Interviewer: The target is a DNA-binding HxlR family transcriptional regulator from Pseudonocardiaceae, or possibly one domain of it. Its sequence is METCRKASEAVRFTGTPTAQVINLLSTRWGVLTLEAVLEGGARFNELQRRLAGISHKVLIDTLRSLQRDGFVRGPLTDPRLTEYLLTPVGCELIELIDEIRCWSEDRWGQLRRARDEFDRARA

The starting design is a 63-residue minibinder: MKLSEKEFKKKFFKALAELEELTGGRYSSKSMKKLLEFGKEHKKDYKGTPEELFKEVEKIWNQ

A model of the two together, with the target as the first chain:
Amino acid sequence: METCRKASEAVRFTGTPTAQVINLLSTRWGVLTLEAVLEGGARFNELQRRLAGISHKVLIDTLRSLQRDGFVRGPLTDPRLTEYLLTPVGCELIELIDEIRCWSEDRWGQLRRARDEFDRARA
Amino acid sequence: MKLSEKEFKKKFFKALAELEELTGGRYSSKSMKKLLEFGKEHKKDYKGTPEELFKEVEKIWNQ
Repeated sequence: METCRKASEAVRFTGTPTAQVINLLSTRWGVLTLEAVLEGGARFNELQRRLAGISHKVLIDTLRSLQRDGFVRGPLTDPRLTEYLLTPVGCELIELIDEIRCWSEDRWGQLRRARDEFDRARA
Repeated sequence: MKLSEKEFKKKFFKALAELEELTGGRYSSKSMKKLLEFGKEHKKDYKGTPEELFKEVEKIWNQ
């Protein structure tokens, strides 16, 4: 990586494994699609039904990204497959997501109070 | 010796990765779902050895 250290940090972050995971967590459909695949028996049309409101194109792009990033196996990574499956790394990621959810829910009262206080002070 | 929750998770997902490599990625979504349920049920109180854990994971993997 050839750069002034700070000048290339944004480019480096964009291409890092951490950035990939953060991007997935930030999208509405990335996590939801990953979780829908976990439920099993997941051909494309079944996934679309489970993901109410997702467009055909968005689901295609999401599944392509999940396969490219190694979280899902499907026809693009294994031409023998007609369904989508979680990889072991994808399963581990789901456990991490669940831990984040639990952490957030446990702190909901604290977080809501902070937001309400901020909003009240600025009203 | 009991595994801590953190050590259990490390060994459990390591076993999944090893089986993926050994089997060339051959598994079903049913088996993977059962494996995740197994992991959640045992992460706080698994009393077996790492070798016993691998064997249990392998059995479910092959279902």

What does the site look like?

Designer: The target's helices supply Leu38, Pro88, Cys91 and Ile94, all largely nonpolar, and the acidic Glu39, Glu92, Glu95, Asp98 and Glu99. Its loops add Gly40, Gly41, Arg73, Arg80, Glu83, Leu85, Leu86 and Thr87. The binder meets them with its first two helices and the connecting loop. All structures and binding changes here are computed, not measured, with each variant judged by how a model rates its interface. Each is compared with the baseline, the best design so far.

Interviewer: What happens with Phe13 to His, in the binder's first helix?

Designer: Phe13 lies against the target's Cys91, Glu92 and Glu95. With histidine, predicted affinity is about the same, so the baseline stays. His13 leaves Cys91, still touches Glu92 and hydrogen-bonds to Glu95, while the binder's Lys40 gains a salt bridge to Asp98. The polar gains may offset the lost packing.

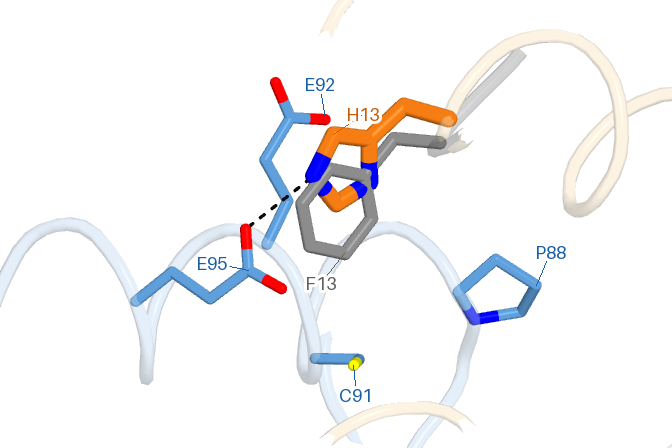
Phe13 to His near the target's Pro88, Cys91, Glu92 and Glu95, with the old side chain gray, the new one orange and target residues blue. The close-ups each come from a single predicted structure, whose polar contacts are dashed; a bond that most other predictions lack is treated as absent in the text.

Interviewer: And Ser28 to Val together with Leu36 to Val?

Designer: Ser28, in the loop, only grazes the target's Leu85, while Leu36, in the second helix, rests on Leu38 and Cys91. This variant scores below the baseline, and the model cannot place it reliably. A shorter side chain at 36 may fall short of that nonpolar patch, but the loop mutation could also be responsible.

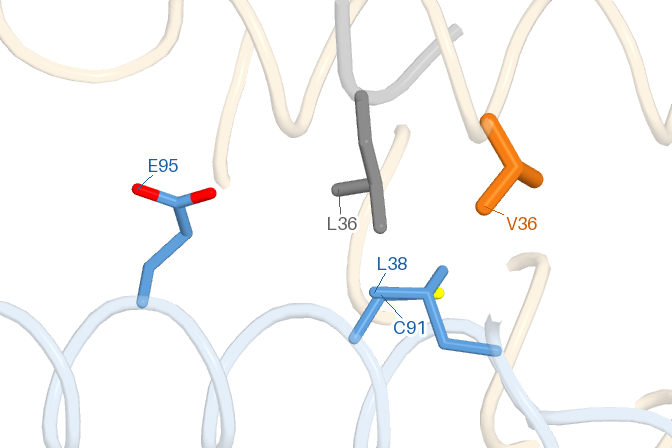
Leu36 to Val, laid onto the earlier design's pose, with the target's Leu38, Cys91 and Glu95.

Interviewer: What about Phe13 to Tyr?

Designer: This adds a hydroxyl to the ring that covers the target's Cys91, Glu92 and Glu95. The predicted effect is neutral, and Phe13 stays. Tyrosine touches the same residues, so the ring seems to do the same job, with no gain from the hydroxyl.

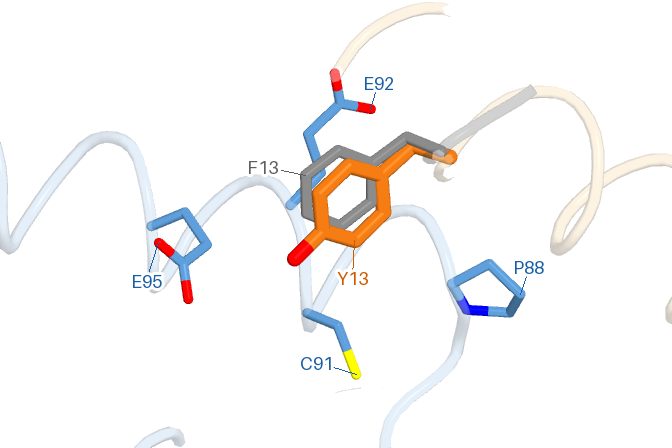
Phe13 to Tyr beside the target's Pro88, Cys91, Glu92 and Glu95.

Interviewer: Suppose a side chain goes altogether, with Lys40 to Gly?

Designer: Lys40, in the binder's second helix, leans on the target's Glu95. The modelled interaction is essentially unchanged, and the mutation is not kept. Gly40 has no lasting contact with the target, but the binder's Lys9 gains a salt bridge to Glu95, which may compensate.

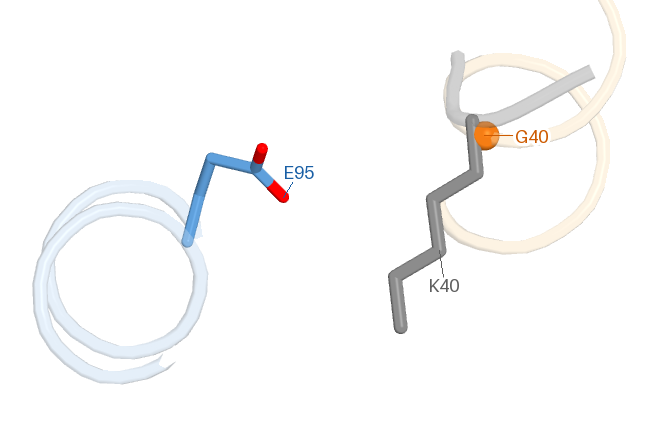
Lys40 to Gly next to the target's Glu95.

Interviewer: How does Leu36 to Tyr fare?

Designer: Leu36 sits on the target's Leu38 and Cys91. With tyrosine, the design is predicted to bind far better, and it becomes the baseline. Tyr36 keeps those contacts and reaches Ile94 and Glu95 too. Elsewhere, the binder's Lys9 and Lys43 form salt bridges with Glu95, and Lys33 forms one with Glu39. The larger ring probably covers the nonpolar patch more fully and settles the helix where its lysines can meet the acids.

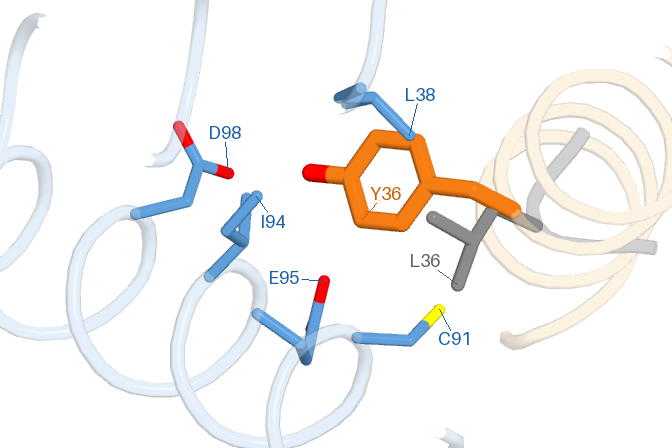
Leu36 to Tyr among the target's Leu38, Cys91, Ile94, Glu95 and Asp98.

Interviewer: In the binder's loop, what do Gly25 to Tyr and Ser29 to Lys do together?

Designer: The backbone of Gly25 hydrogen-bonds to the target's Arg73, and Ser29 to the backbone of Gly41. The pair scores far below the baseline, with no dependable binding arrangement. Both mutations put large side chains in place of small ones, which could crowd the interface or reshape the loop. Their effects cannot be separated.

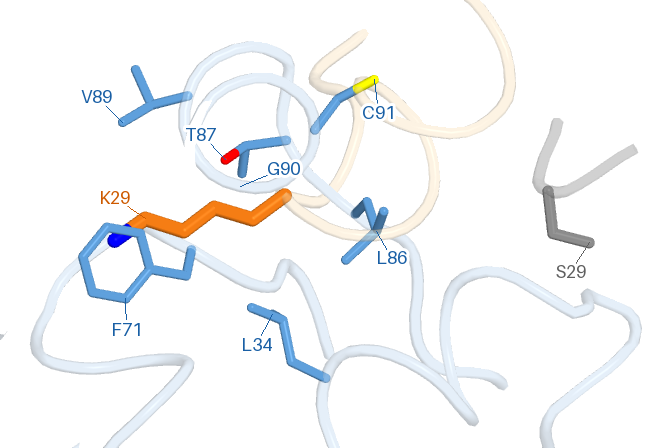
Ser29 to Lys, laid onto the earlier design's pose, with target residues including Leu86, Thr87 and Cys91.

Interviewer: And Ser29 to Leu alone?

Designer: That replaces the serine bonded to the target's Gly41 backbone. Predicted affinity falls sharply, and again the binder's placement is uncertain. Leucine is bulkier and has no hydroxyl to offer, so the position likely needs a small polar residue. That would fit the lysine variant too.

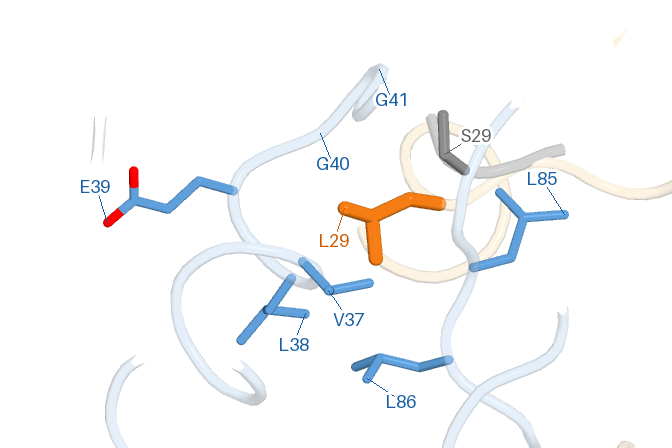
Ser29 to Leu near the target's Glu39, Gly40, Gly41, Leu85 and Leu86.

Interviewer: What comes of Glu20 to Asp with Gly39 to Tyr?

Designer: Glu20, in the first helix, touches the target's Pro88, and Gly39, in the second, has no consistent partner. The modelled interaction gets stronger, and both mutations join Tyr36 in the baseline. Asp20 stays on Pro88 and forms a salt bridge with Arg73, while Tyr39 lies against Glu95 and hydrogen-bonds to it. New hydrogen bonds also run from the binder's Tyr27 to Arg73, Ser29 to Glu83 and Tyr36 to Glu95, though Lys9 loses its bridge to Glu95. The richer polar network plausibly explains the gain, but neither mutation can be credited alone.

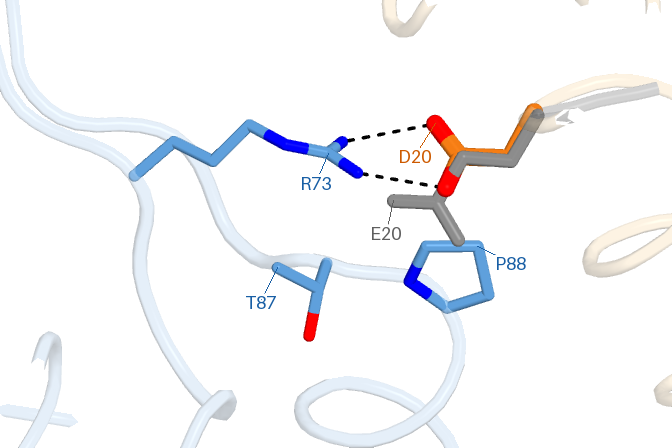
Glu20 to Asp with the target's Arg73, Thr87 and Pro88.

Interviewer: What does Phe13 to His do on this baseline?

Designer: Phe13 still covers the target's Cys91, Glu92 and Glu95. This time the predicted effect is strongly negative. His13 again leaves Cys91 and hydrogen-bonds to Glu95, but now the binder's Tyr36 and Tyr39 lose their bonds to Glu95, and Ser29 loses its bond to Glu83. Histidine may compete with the tyrosines for Glu95, a cost absent from the starting design. A mutation tolerated in one setting need not be tolerated in another.

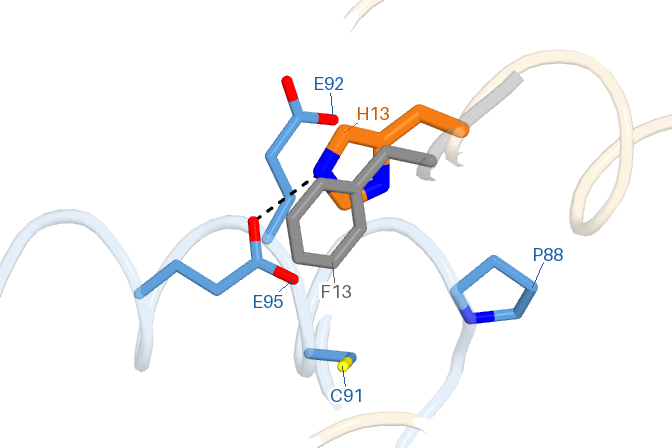
Phe13 to His with the target's Pro88, Cys91, Glu92 and Glu95.

Interviewer: How about Phe13 to Ile plus Lys33 to Ala?

Designer: Phe13 has those same partners, and Lys33, in the second helix, lies along the target's Leu38 and Glu39, forming a salt bridge with the latter. The variant is predicted to bind much worse, and its position on the target is unresolved. Losing the flat ring, the salt bridge or both could account for that.

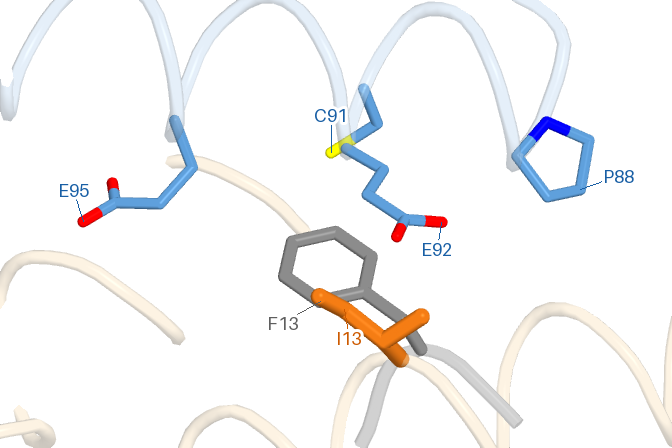
Phe13 to Ile by the target's Pro88, Cys91, Glu92 and Glu95.

Interviewer: What happens with Met32 to Glu?

Designer: Met32, in the second helix, nestles against the target's Leu86 and Cys91. Predicted affinity falls steeply, and no trustworthy arrangement emerges. The likely problem is a charge in a nonpolar spot, where glutamate would give up water without a good partner in return.

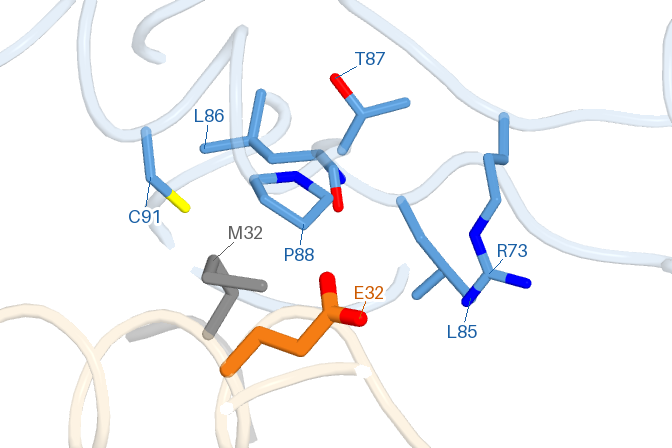
Met32 to Glu with target residues including Leu85, Leu86, Pro88 and Cys91.

Interviewer: And Leu16 to Ser combined with Tyr39 to Arg?

Designer: Leu16, in the first helix, rests on the target's Pro88, and Tyr39 touches and hydrogen-bonds to Glu95. The modelled interaction gets much weaker. Ser16 still touches Pro88 and Arg39 makes a salt bridge with Glu95, but the binder's Ser29 and Tyr36 lose their hydrogen bonds to Glu83 and Glu95, and Lys40 its bridge to Asp98. Serine may cover the proline too thinly, or arginine may disturb the network. Either way, a new salt bridge is no guarantee of a predicted gain.

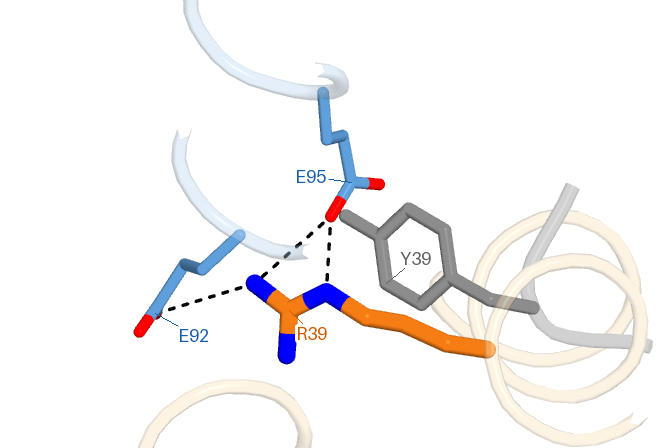
Tyr39 to Arg beside the target's Glu92 and Glu95.

Interviewer: What about reversing a charge, with Lys43 to Glu?

Designer: The binder's Lys43 has a salt bridge to the target's Glu95. The variant scores about level with the baseline and is not kept. Glu43 puts a negative charge near Glu95, and Tyr39 loses its hydrogen bond there. The contacts don't explain why that costs so little.

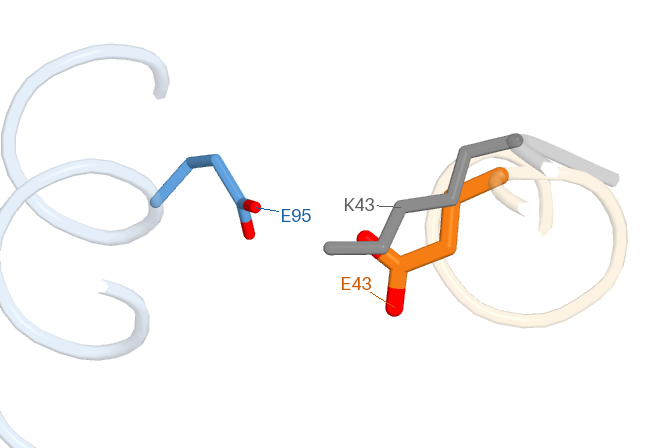
Lys43 to Glu near the target's Glu95.

Interviewer: Back in the loop, what does Tyr27 to Asp do?

Designer: Tyr27 lies on the target's Leu85 and hydrogen-bonds to Arg73 and the backbone of Leu86. With aspartate, the design is predicted to bind far worse, and the model finds no convincing placement. An acid might seem to suit Arg73, but it probably cannot replace the ring's packing or its reach to the backbone.

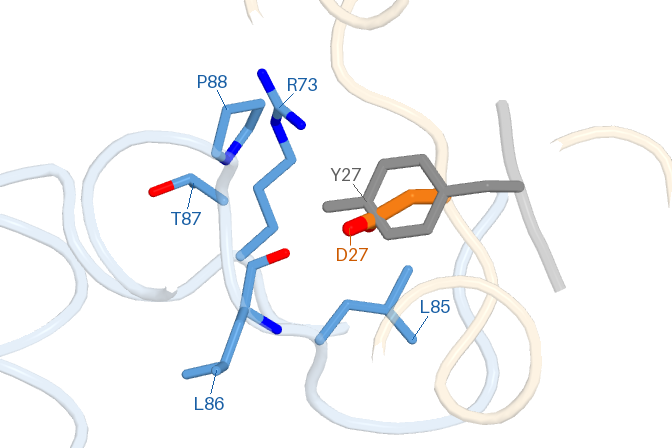
Tyr27 to Asp, laid onto the earlier design's pose, with the target's Arg73, Leu85, Leu86, Thr87 and Pro88.

Interviewer: And Tyr27 to Gln along with Phe13 to His?

Designer: These replace the ring at the target's Arg73, Leu85 and Leu86 and the ring over Cys91, Glu92 and Glu95. The pair scores far below the baseline, with the binding geometry left in doubt. His13 alone already carries a large predicted penalty here, so this says little about glutamine at 27.

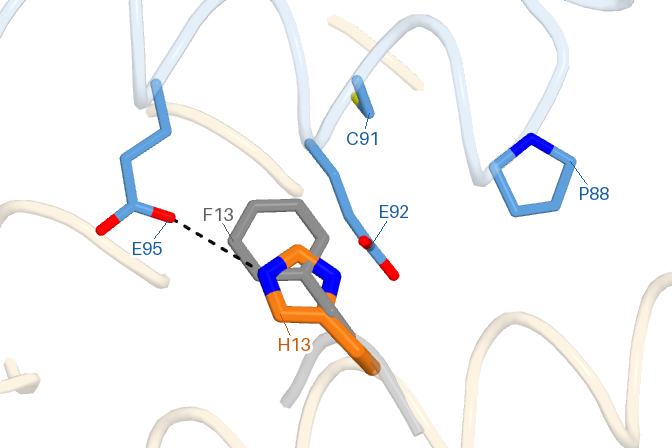
Phe13 to His shown against the target's Pro88, Cys91, Glu92 and Glu95.

Interviewer: How does Leu16 to Asn do by itself?

Designer: Leu16's partner is the target's Pro88. Predicted affinity falls a long way, although Asn16 still touches the proline. Asparagine is near leucine in size, but its polar amide is probably a poor match for a hydrocarbon ring. Serine may have the same difficulty.

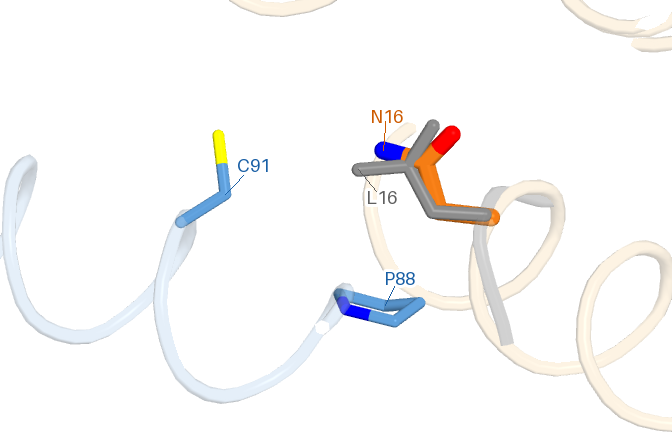
Leu16 to Asn with the target's Pro88 and Cys91.

Interviewer: What about Lys33 to Arg?

Designer: Lys33 touches the target's Leu38 and pairs with Glu39. The predicted effect is negligible, so lysine stays. Arg33 gives up Leu38 and the salt bridge, but lies against Glu39 and hydrogen-bonds to its backbone, apparently an even trade.

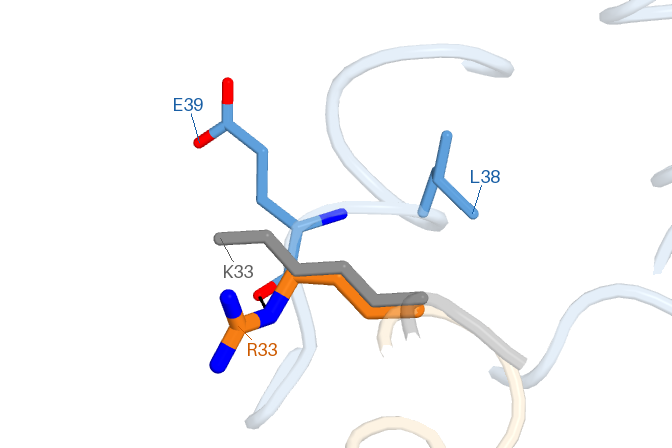
Lys33 to Arg beside the target's Leu38 and Glu39.

Interviewer: And Leu16 to Trp?

Designer: This puts a large aromatic where leucine meets the target's Pro88. The modelled interaction gets far weaker. Trp16 touches Pro88 and also Cys91, but the binder's Met32 and Tyr36 both lose Cys91, with Met32 picking up Leu38 and Leu85. Lys33 loses its bridge to Glu39. Tryptophan seems to displace its neighbours, so size appears to matter at 16 as well as nonpolar character.

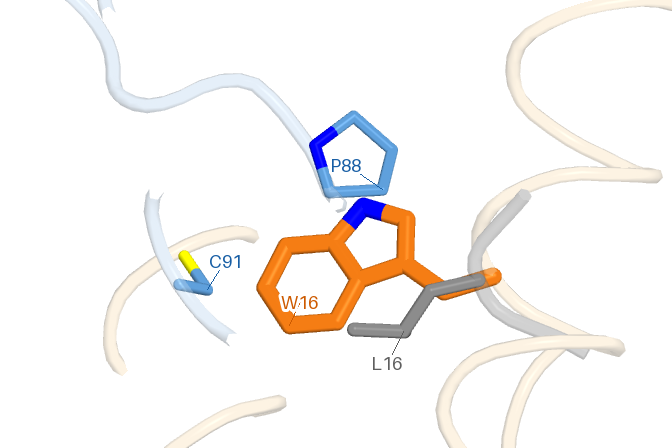
Leu16 to Trp with the target's Pro88 and Cys91.

Interviewer: What do Arg26 to Gln and Lys40 to Glu do together?

Designer: The binder's Arg26 sits near a like charge, the target's Arg80, while Lys40 now forms salt bridges with Glu95 and Asp98. The variant is predicted to bind worse. Gln26 makes no lasting contact, and Glu40 faces those acids with a negative charge of its own. Repulsion there may outweigh any relief at 26, though neither mutation is isolated. Glycine's neutral result at 40 belongs to the starting design, which lacks these bridges.

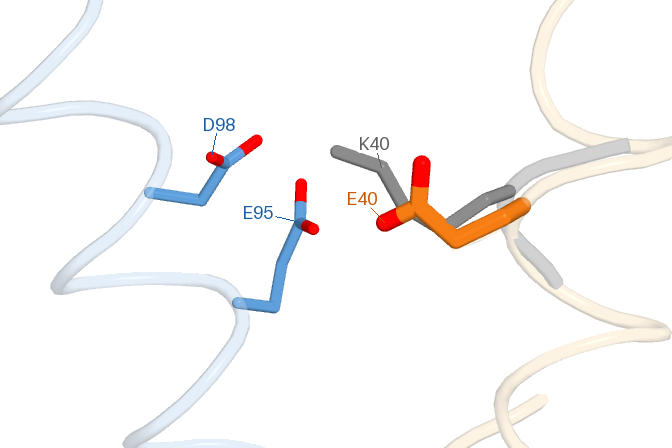
Lys40 to Glu near the target's Glu95 and Asp98.

Interviewer: Which design comes out best overall?

Designer: The one carrying Leu36 to Tyr, Glu20 to Asp and Gly39 to Tyr. It is predicted to bind far better than the start, with a confidently modelled interface. Its sequence is MKLSEKEFKKKFFKALAELDELTGGRYSSKSMKKLYEFYKEHKKDYKGTPEELFKEVEKIWNQ

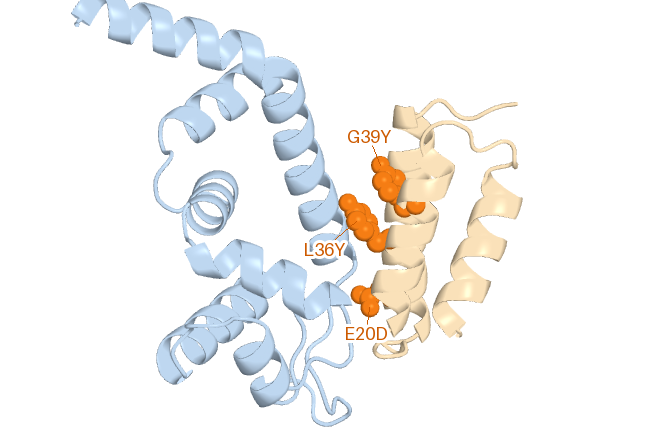
The whole final complex, with the target pale blue, the binder pale orange and the side chains that differ from the start as orange spheres.

Interviewer: So what does this target want from a binder?

Designer: The predictions favor a closely fitted nonpolar centre. That means tyrosine at binder position 36 across the target's Leu38, Cys91 and Ile94, phenylalanine at 13 and methionine at 32 against Cys91, and a medium-sized nonpolar residue like leucine at 16 on Pro88. In the loop, they favor tyrosine at 27 for the target's Arg73, Leu85 and Leu86, and a small polar serine at 29.

Around that centre, Asp20 facing the target's Arg73 and Tyr39 facing Glu95 are favored as a pair. Lysine or arginine suits 33, and lysine at 40 complements the target's Glu95 and Asp98, while the charge at 43 matters little. The predictions argue against an acid at 27 or 32, probably at 40 too, bulk at 29, a polar or oversized residue at 16, and histidine at 13 once the tyrosines are bonded to Glu95.